User: A glutamate on a helix, flanked by nonpolar side chains, marks this site on an RNA-binding protein from Bacteroidota. How does the starting nanobody meet it?

Target: MYKKKDDRKNESLELKDVIREMLQNYHIEEKFDHTRLLASWERLMGKPIASRTSKLFVKDNVLFVRLTSAPLKSEMNLNKAKVLDIFKKEFGEKVLKDIVFQ

Starting nanobody: QVQLQESGGGLVQAGGSLKLSCTASGLTSNIKAMGWFRQIARKKREFVASISVSDGSTNYLDSVKGRFIISRDDAKNTLYLQMNSLKPEDTAVYYCAASSTPLLPFLAFGYDYWGQGTQVTVSS

Predicted starting complex, target first:
């Protein structure tokens, strides 16, 4: 009595499971990258900027930064591209698409 | 205390060149970066160029890249800005600045010590 060709069914089911696991791990890696980015704020920006940062979070690959100093906010906005480039060099080109200074 | 003194400013015609100098004195061993900023009347100070003390890496304002060269003479504790192909929009008071915290050298906010400034005027 021959076993039917279960290899095709088993391969198909295993493929679906691998694809699902990859998607879950990708999501976890994205959250990990954002957590590392937020933890690096003071190191990358320095204490004078960090001490004037009242809120810091990432949403939809955009880093939102609330600054308590209007002159600092204005200067950061003038240099937004350079600030963004620091994070892209440190964490990769795809971690952030923009920074918003509020 | 670190003290910074600029020199070398003046009047020059468009297309001309100037070399600014900035002599640092005091506790210079704590300095991690130095830079040049400029201020046009009634506007905010604008980053021009910076140099890291540790590895000599440089940053420039995009509009001055290829025209301005920042350099440092460690033996003389002197910062230089060679300004070539000068344009009327380069007219400003130029300030030497130094930082004990080298991150974000393009922000005026990050610099602890400032010179009194030297006027550069570029006539058309």
């Amino acid at each position: 009595m021959y076993k039917k060709k279960d290899d095709r069914k088993n391969e198909s089911l295993e493929l679906k499971d691998v694809i699902r696991e990859m998607l879950q791990n990708y999501h976890i890696e994205e959250k990990f990258d954002h957590t590392r980015l937020l933890a690096s704020w003071e190191r990358l920006m320095g204490k004078p900027i960090a001490s004037r940062t009242s809120k810091l979070f990432v949403k939809d690959n955009v880093l939102f930064v609330r600054l308590t100093s209007a002159p600092l906010k204005s200067e950061m906005n003038l240099n937004k591209a350079k600030v963004l480039d620091i994070f892209k060099k440190e964490f990769g080109e795809k971690v952030l698409k923009d920074i918003v200074f509020q | 205390q670190v003290q910074l003194q600029e020199s070398g400013g003046g009047l020059v015609q468009a297309g001309g060149s100037l070399k600014l100098s900035c002599t640092a004195s005091g506790l210079t061993s704590n300095i991690k970066a130095m830079g040049w900023f400029r201020q046009i009347a009634r506007k905010k100070r604008e980053f021009v160029a910076s140099i890291s003390v540790s590895d000599g890496s440089t940053n420039y304002l995009d509009s001055v890249k290829g025209r301005f060269i920042i350099s440092r003479d460690d033996a003389k504790n002197t910062l230089y800005l060679q300004m070539n192909s000068l344009k009327p929009e380069d007219t400003a008071v130029y300030y030497c600045a130094a930082s004990s915290t080298p991150l974000l050298p393009f922000l005026a906010f990050g610099y602890d010590y400032w010179g009194q400034g030297t006027q550069v005027t570029v006539s058309s």

Reply: All structures and binding effects here are computed predictions, not laboratory measurements. That glutamate, the target's Glu75, hydrogen-bonds to the backbone of Ala108 and Phe109 in the binder's CDR3 loop. The Phe109 ring lies against the target's Pro48, Ile49, Arg52 and Leu72, while the binder's Leu103, Leu104, Phe106 and Leu107 cover the neighbouring surface. Numbering is sequential along each chain, not by an antibody scheme.

User: Every mutation is in the binder, made on the best design so far, the template. What's the likely effect of methionine in place of Leu103, tyrosine in place of Leu107 and glutamate in place of Phe109?

Reply: A large predicted loss in binding, with no reliable pose. Glutamate puts a negative charge where a ring meets the target's Ile49 and Leu72, which may hurt, but the trial doesn't separate the mutations.

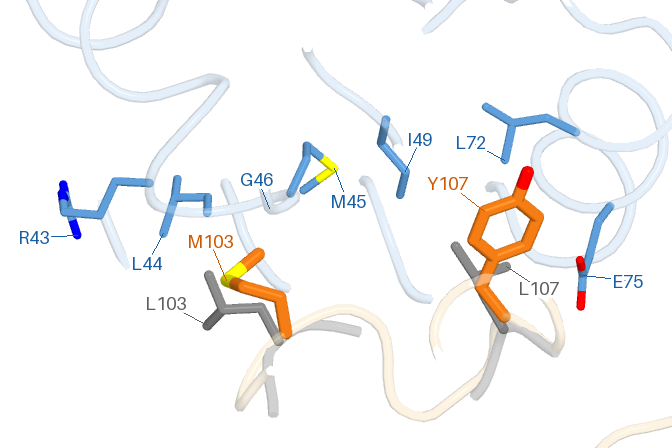
Methionine and tyrosine in place of Leu103 and Leu107, overlaid on the template's pose near the target's Met45 and Glu75, with old side chains gray, new ones orange and target residues blue. Dashes in these pictures mark polar contacts in a single prediction; the text follows the consensus of the predictions, so the two can differ.

User: Say whether lysine in place of Leu103, with leucine in place of both Phe106 and Phe109, raises binding.

Reply: It doesn't; it lowers predicted binding sharply, and the binder's placement becomes uncertain. The smaller leucines may fail to cover the target around Ile86 and Leu72 as the rings do, though the lysine could also contribute.

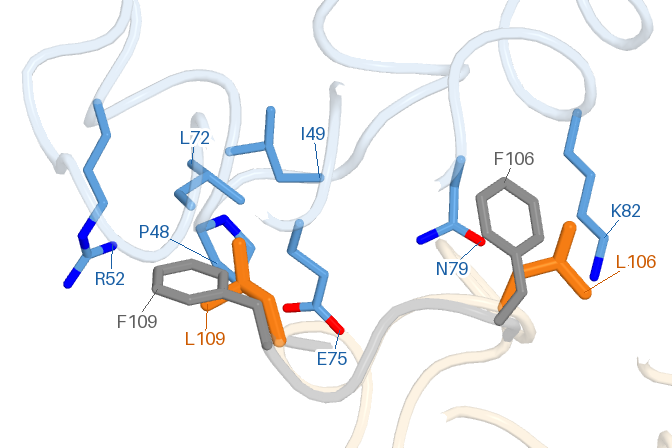
Leucines in place of Phe106 and Phe109, overlaid on the template's pose near the target's Leu72 and Lys82.

User: Will the target be bound less tightly with asparagine in place of Thr101 and arginine in place of Leu103?

Reply: No, more tightly, by prediction, and this becomes the template. Arg103 keeps leucine's contacts with the target's Met45 and Gly46 and adds a hydrogen bond to its Arg43 backbone. Asn101 grazes the target's Pro48, whereas threonine has no steady contact. Arginine's long stem and polar tip plausibly suit this spot, but either mutation could be responsible.

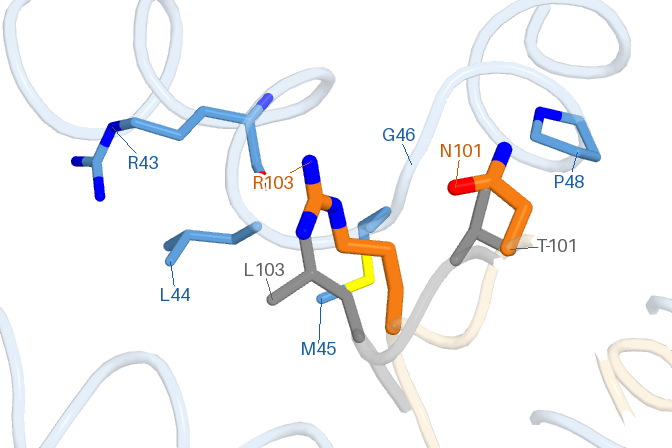
Arginine in place of Leu103 and asparagine in place of Thr101, near the target's Arg43, Met45 and Pro48.

User: What's the likely effect of valine in place of Ala108?

Reply: A predicted loss in binding. Valine keeps the backbone bond to the target's Glu75 and also rests against that residue. Elsewhere the binder gains contacts with the target's Leu44, but Phe106 leaves the target's Val83 and Ile86, and Arg103 nears the like charge of its Arg43. Those costs may outweigh the gains.

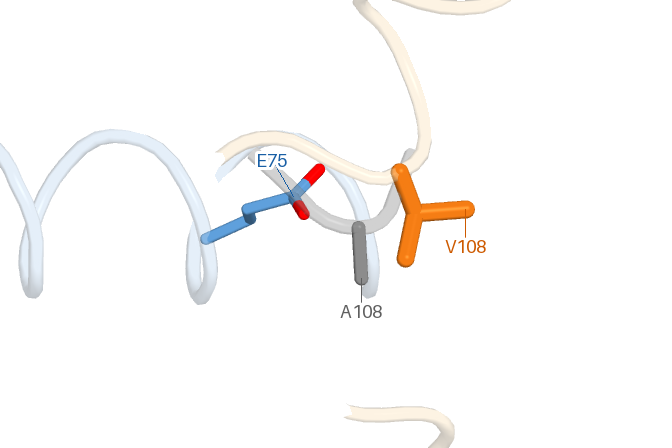
Valine in place of Ala108, beside the target's Glu75.

User: Say whether phenylalanine in place of Leu104, with leucine in place of Phe109, raises binding.

Reply: It doesn't; modelled binding falls steeply, and no dependable pose emerges. The swap adds bulk against the target's Met45 and removes a ring beside its Arg52 and Leu72. Either could spoil the fit.

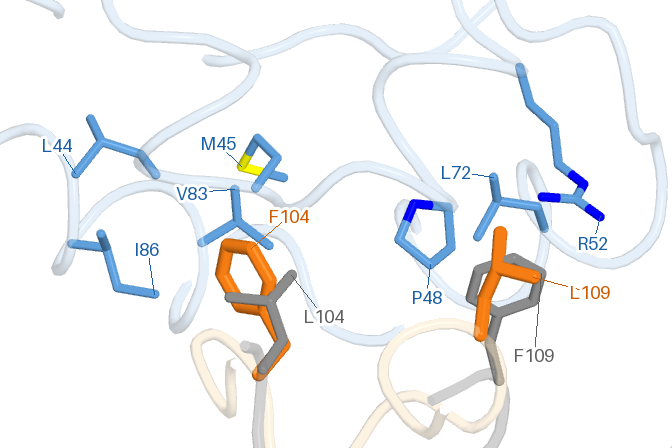
Phenylalanine in place of Leu104 and leucine in place of Phe109, near the target's Met45, Arg52 and Leu72.

User: Will the target be bound less tightly with tyrosine in place of Phe109?

Reply: Yes, far less tightly in the prediction, which cannot place the binder with confidence. Only a hydroxyl is added, suggesting that the space among the target's Pro48, Ile49, Arg52 and Leu72 cannot accept the extra length or polarity.

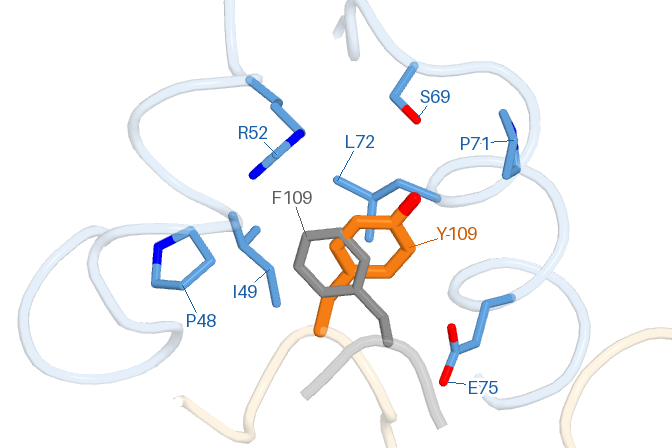
Tyrosine in place of Phe109, among the target's Ile49, Arg52 and Leu72.

User: What's the likely effect of threonine in place of Phe106?

Reply: A predicted gain in binding, so it joins the template. The ring's contacts with the target's Asn79, Lys82, Val83 and Ile86 give way to a hydrogen bond with Lys82. The pose shifts: Asn101 bonds to the backbone of the target's Leu44, and Arg103 leans on that leucine, while some contacts with the target's Gly46, Pro48 and Met76 lapse. A smaller polar residue may let the loop settle better.

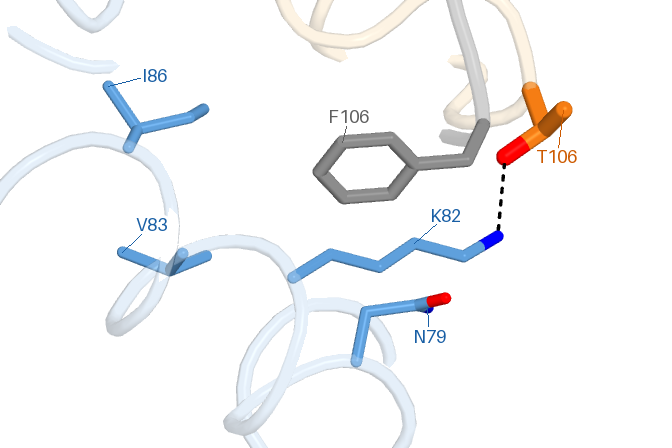
Threonine in place of Phe106, near the target's Asn79, Lys82 and Ile86.

User: Say whether isoleucine in place of Leu107 raises binding.

Reply: It doesn't; it lowers predicted binding. Both side chains lie against the target's Glu75 and Asn79, so the contacts don't explain it. Branching nearer the backbone may suit this position less well.

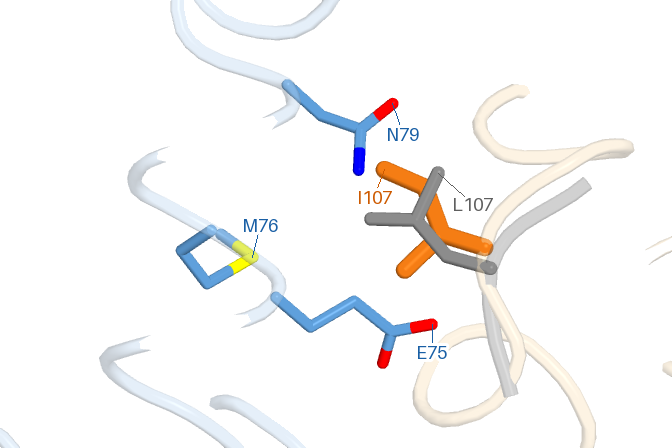
Isoleucine in place of Leu107, near the target's Glu75 and Asn79.

User: Will the target be bound less tightly with phenylalanine in place of Leu104, asparagine in place of Thr106 and glycine in place of Phe109?

Reply: Yes, much less tightly, as modelled. Phe104 reaches more of the target, but Asn106 loses the bond to its Lys82. Gly109 keeps the backbone bond to the target's Glu75 while abandoning its Ile49, Arg52, Pro71 and Leu72. Any of these changes could contribute.

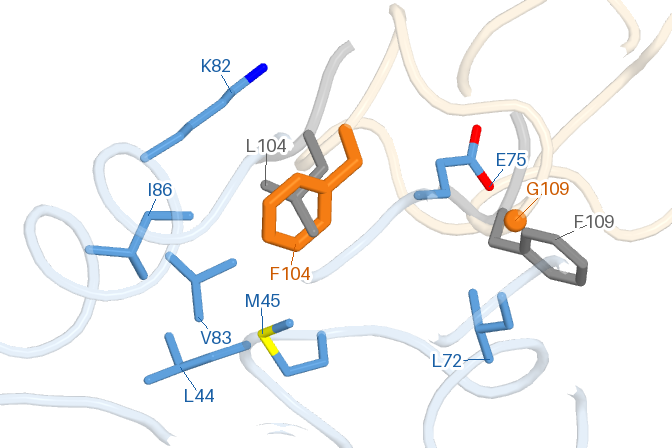
Glycine in place of Phe109 and phenylalanine in place of Leu104, near the target's Met45, Leu72 and Glu75.

User: What's the likely effect of glutamine in place of Arg103, tyrosine in place of Leu107 and tryptophan in place of Tyr111?

Reply: A large computed loss, without a trustworthy pose. Glutamine shortens the side chain lying along the target's Leu44 and Ile86, while the others add bulk near its Glu75 and Pro48. Their separate effects are unknown.

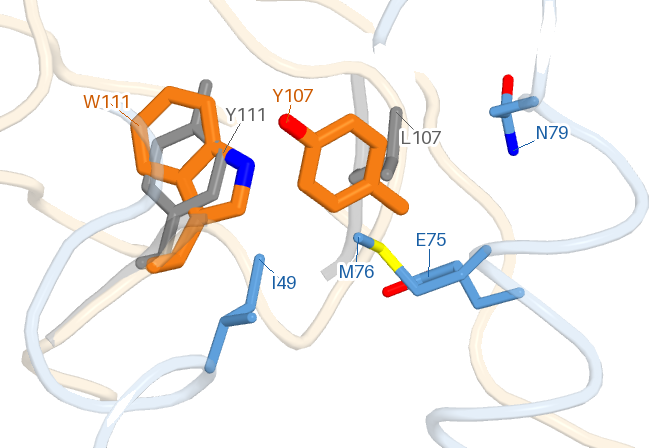
Tyrosine in place of Leu107 and tryptophan in place of Tyr111, overlaid on the template's pose near the target's Ile49, Glu75 and Asn79.

User: Say whether serine in place of Thr106 raises binding.

Reply: It doesn't; predicted binding drops greatly. Serine still hydrogen-bonds to the target's Lys82, so the contacts leave this unexplained. Threonine's extra methyl group may help hold the loop in shape.

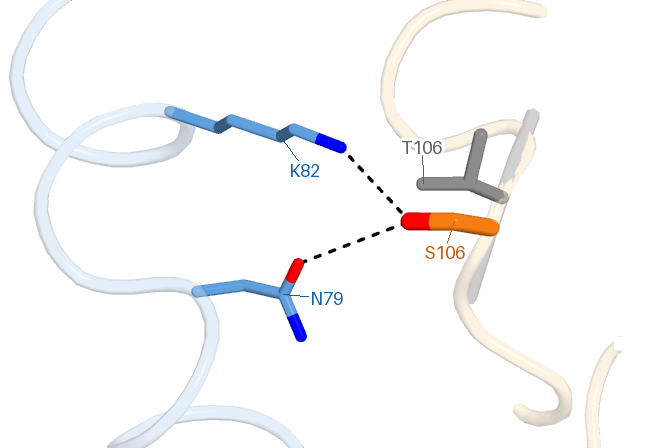
Serine in place of Thr106, beside the target's Asn79 and Lys82.

User: Will the target be bound less tightly with valine in place of Ala108 on the current template?

Reply: No, it is predicted to be bound more tightly, and valine is carried forward. It again keeps the backbone bond and adds contact with the target's Glu75, and now Arg103 regains its bond to the target's Arg43 backbone. This template differs from that of the earlier valine trial only by Thr106, so the shifted pose may be what accommodates valine.

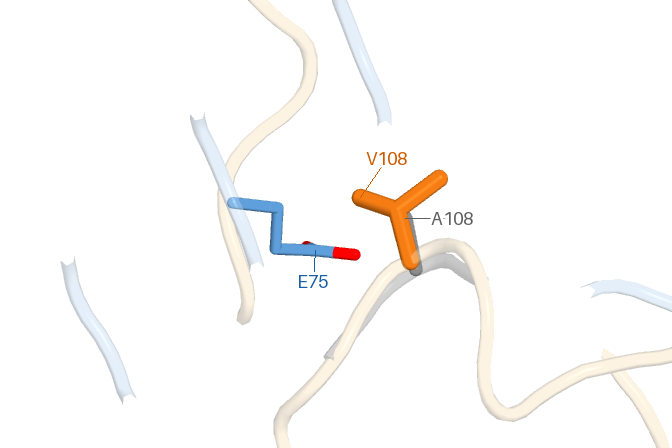
Valine in place of Ala108, next to the target's Glu75.

User: What's the likely effect of valine in place of Phe109 and serine in place of Asp112?

Reply: A large predicted loss, with the pose unresolved. In the template, Phe109 meets the target's Arg52, Pro71 and Leu72, and Asp112 meets its Pro48. Smaller side chains probably reach those surfaces less well.

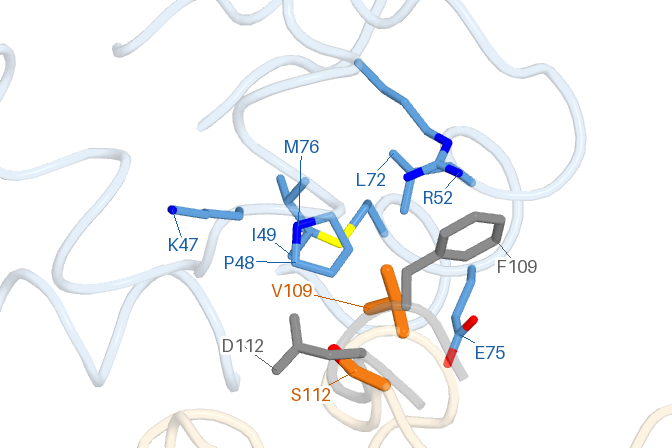
Valine in place of Phe109 and serine in place of Asp112, near the target's Pro48, Arg52 and Leu72.

User: Say whether valine in place of Phe109 raises binding on its own.

Reply: It doesn't; computed binding is far weaker, again with no settled pose. This mutation is damaging even with Asp112 intact, presumably because valine is too short to span the target's Arg52, Pro71 and Leu72.

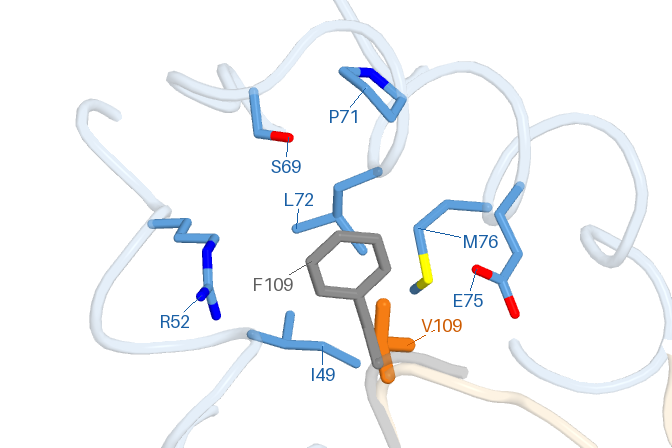
Valine in place of Phe109, among the target's Arg52, Pro71 and Leu72.

User: Will the target be bound less tightly with isoleucine in place of Arg103 and arginine in place of Phe109?

Reply: Yes, far less tightly by prediction, and no reliable placement appears. Isoleucine's side chain cannot hydrogen-bond to the target's Arg43 backbone, and Arg109 would bring positive charge near the target's Arg52. Both are plausible costs.

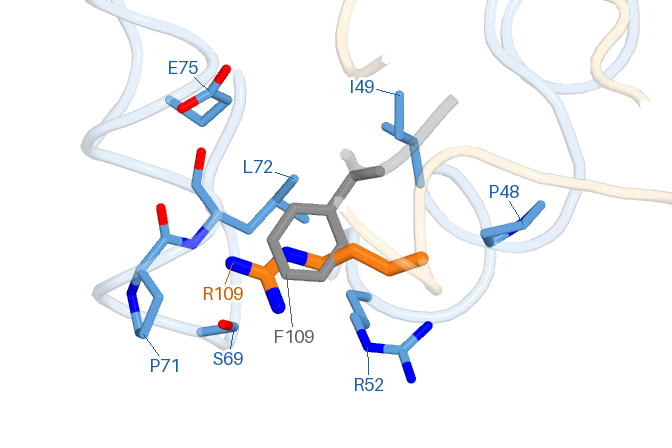
Arginine in place of Phe109, near the target's Arg52, Leu72 and Glu75.

User: What's the likely effect of phenylalanine in place of Leu104 alone?

Reply: A large predicted loss. Leucine touches the target's Met45 and Ile86; the ring keeps Met45 and trades Ile86 for Ile49, Met76, Asn79, Lys82 and Val83. Meanwhile Thr106 loses its bond to the target's Lys82, and Arg103 bonds to the target's Leu44 and Lys82 instead of Arg43. The wider contact seems to come at the price of displacing neighbours.

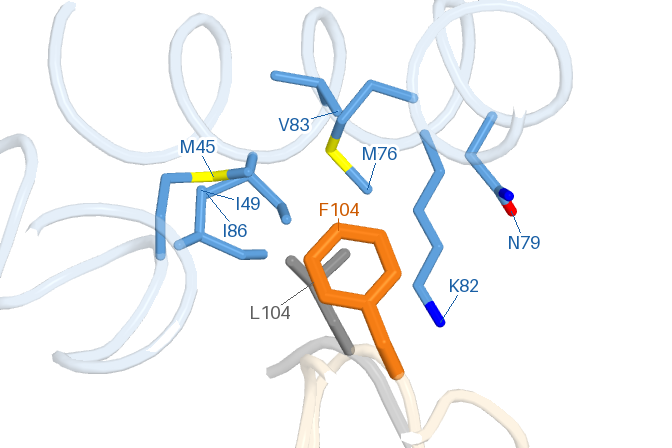
Phenylalanine in place of Leu104, near the target's Met45, Met76 and Ile86.

User: Say whether asparagine in place of both Ser52 and Ser100, with methionine in place of Tyr111, raises binding.

Reply: It does in the prediction, and all three enter the template. The binder's positions 52, in CDR2, and 100 have no steady target contact before or after, and Met111 only brushes the target's Pro48, as tyrosine does. The contacts don't account for the gain, and no single mutation can be credited.

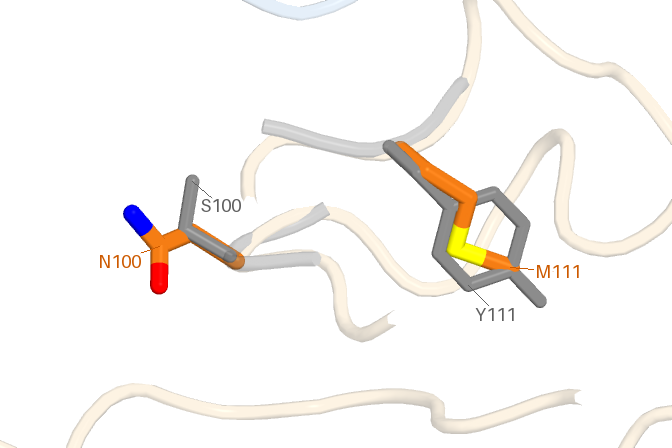
Methionine in place of Tyr111 and asparagine in place of Ser100, with no target residue close enough to draw.

User: Will the target be bound less tightly with isoleucine in place of Thr106 and proline in place of Phe109?

Reply: Yes, much less tightly, as modelled, with no dependable pose. Isoleucine lacks a hydroxyl for the target's Lys82, and proline has neither an aromatic ring nor a backbone NH to offer the target's Glu75. Either mutation could explain it.

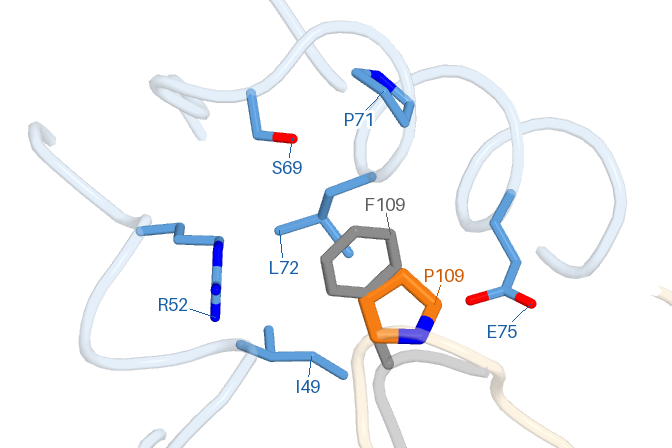
Proline in place of Phe109, overlaid on the template's pose near the target's Arg52, Leu72 and Glu75.

User: Which design comes out best overall?

Reply: The current template, predicted to bind far better than the start. It carries Asn52, Asn100, Asn101, Arg103, Thr106, Val108 and Met111, and its interface is modelled with confidence.

Final nanobody: QVQLQESGGGLVQAGGSLKLSCTASGLTSNIKAMGWFRQIARKKREFVASINVSDGSTNYLDSVKGRFIISRDDAKNTLYLQMNSLKPEDTAVYYCAASNNPRLPTLVFGMDYWGQGTQVTVSS

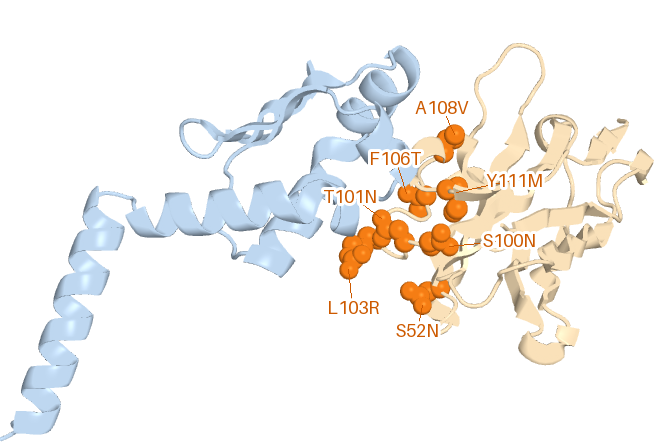
The whole final complex, with the target pale blue, the binder pale orange and side chains that differ from the start as orange spheres.

User: What does this target want from a binder?

Reply: The predictions favor a CDR3 that offers the backbone of positions 108 and 109 to the target's Glu75, with phenylalanine at 109 against the target's Arg52, Pro71 and Leu72. They favor leucine at 104, against the target's Met45 and Ile86, and at 107, against its Glu75 and Asn79.

Around that core they prefer hydrogen-bonding residues: Thr106 for the target's Lys82, and Asn101 with Arg103 for the target's backbone from Arg43 to Met45. Valine at 108 is favored with Thr106 present, but not with Phe106.

They argue most consistently against replacing Phe109, since every variant doing so has much weaker predicted binding, even with tyrosine. They also disfavor phenylalanine at 104, serine at 106 and isoleucine at 107, where extra contact or similar chemistry appears to be no substitute for the shape that fits.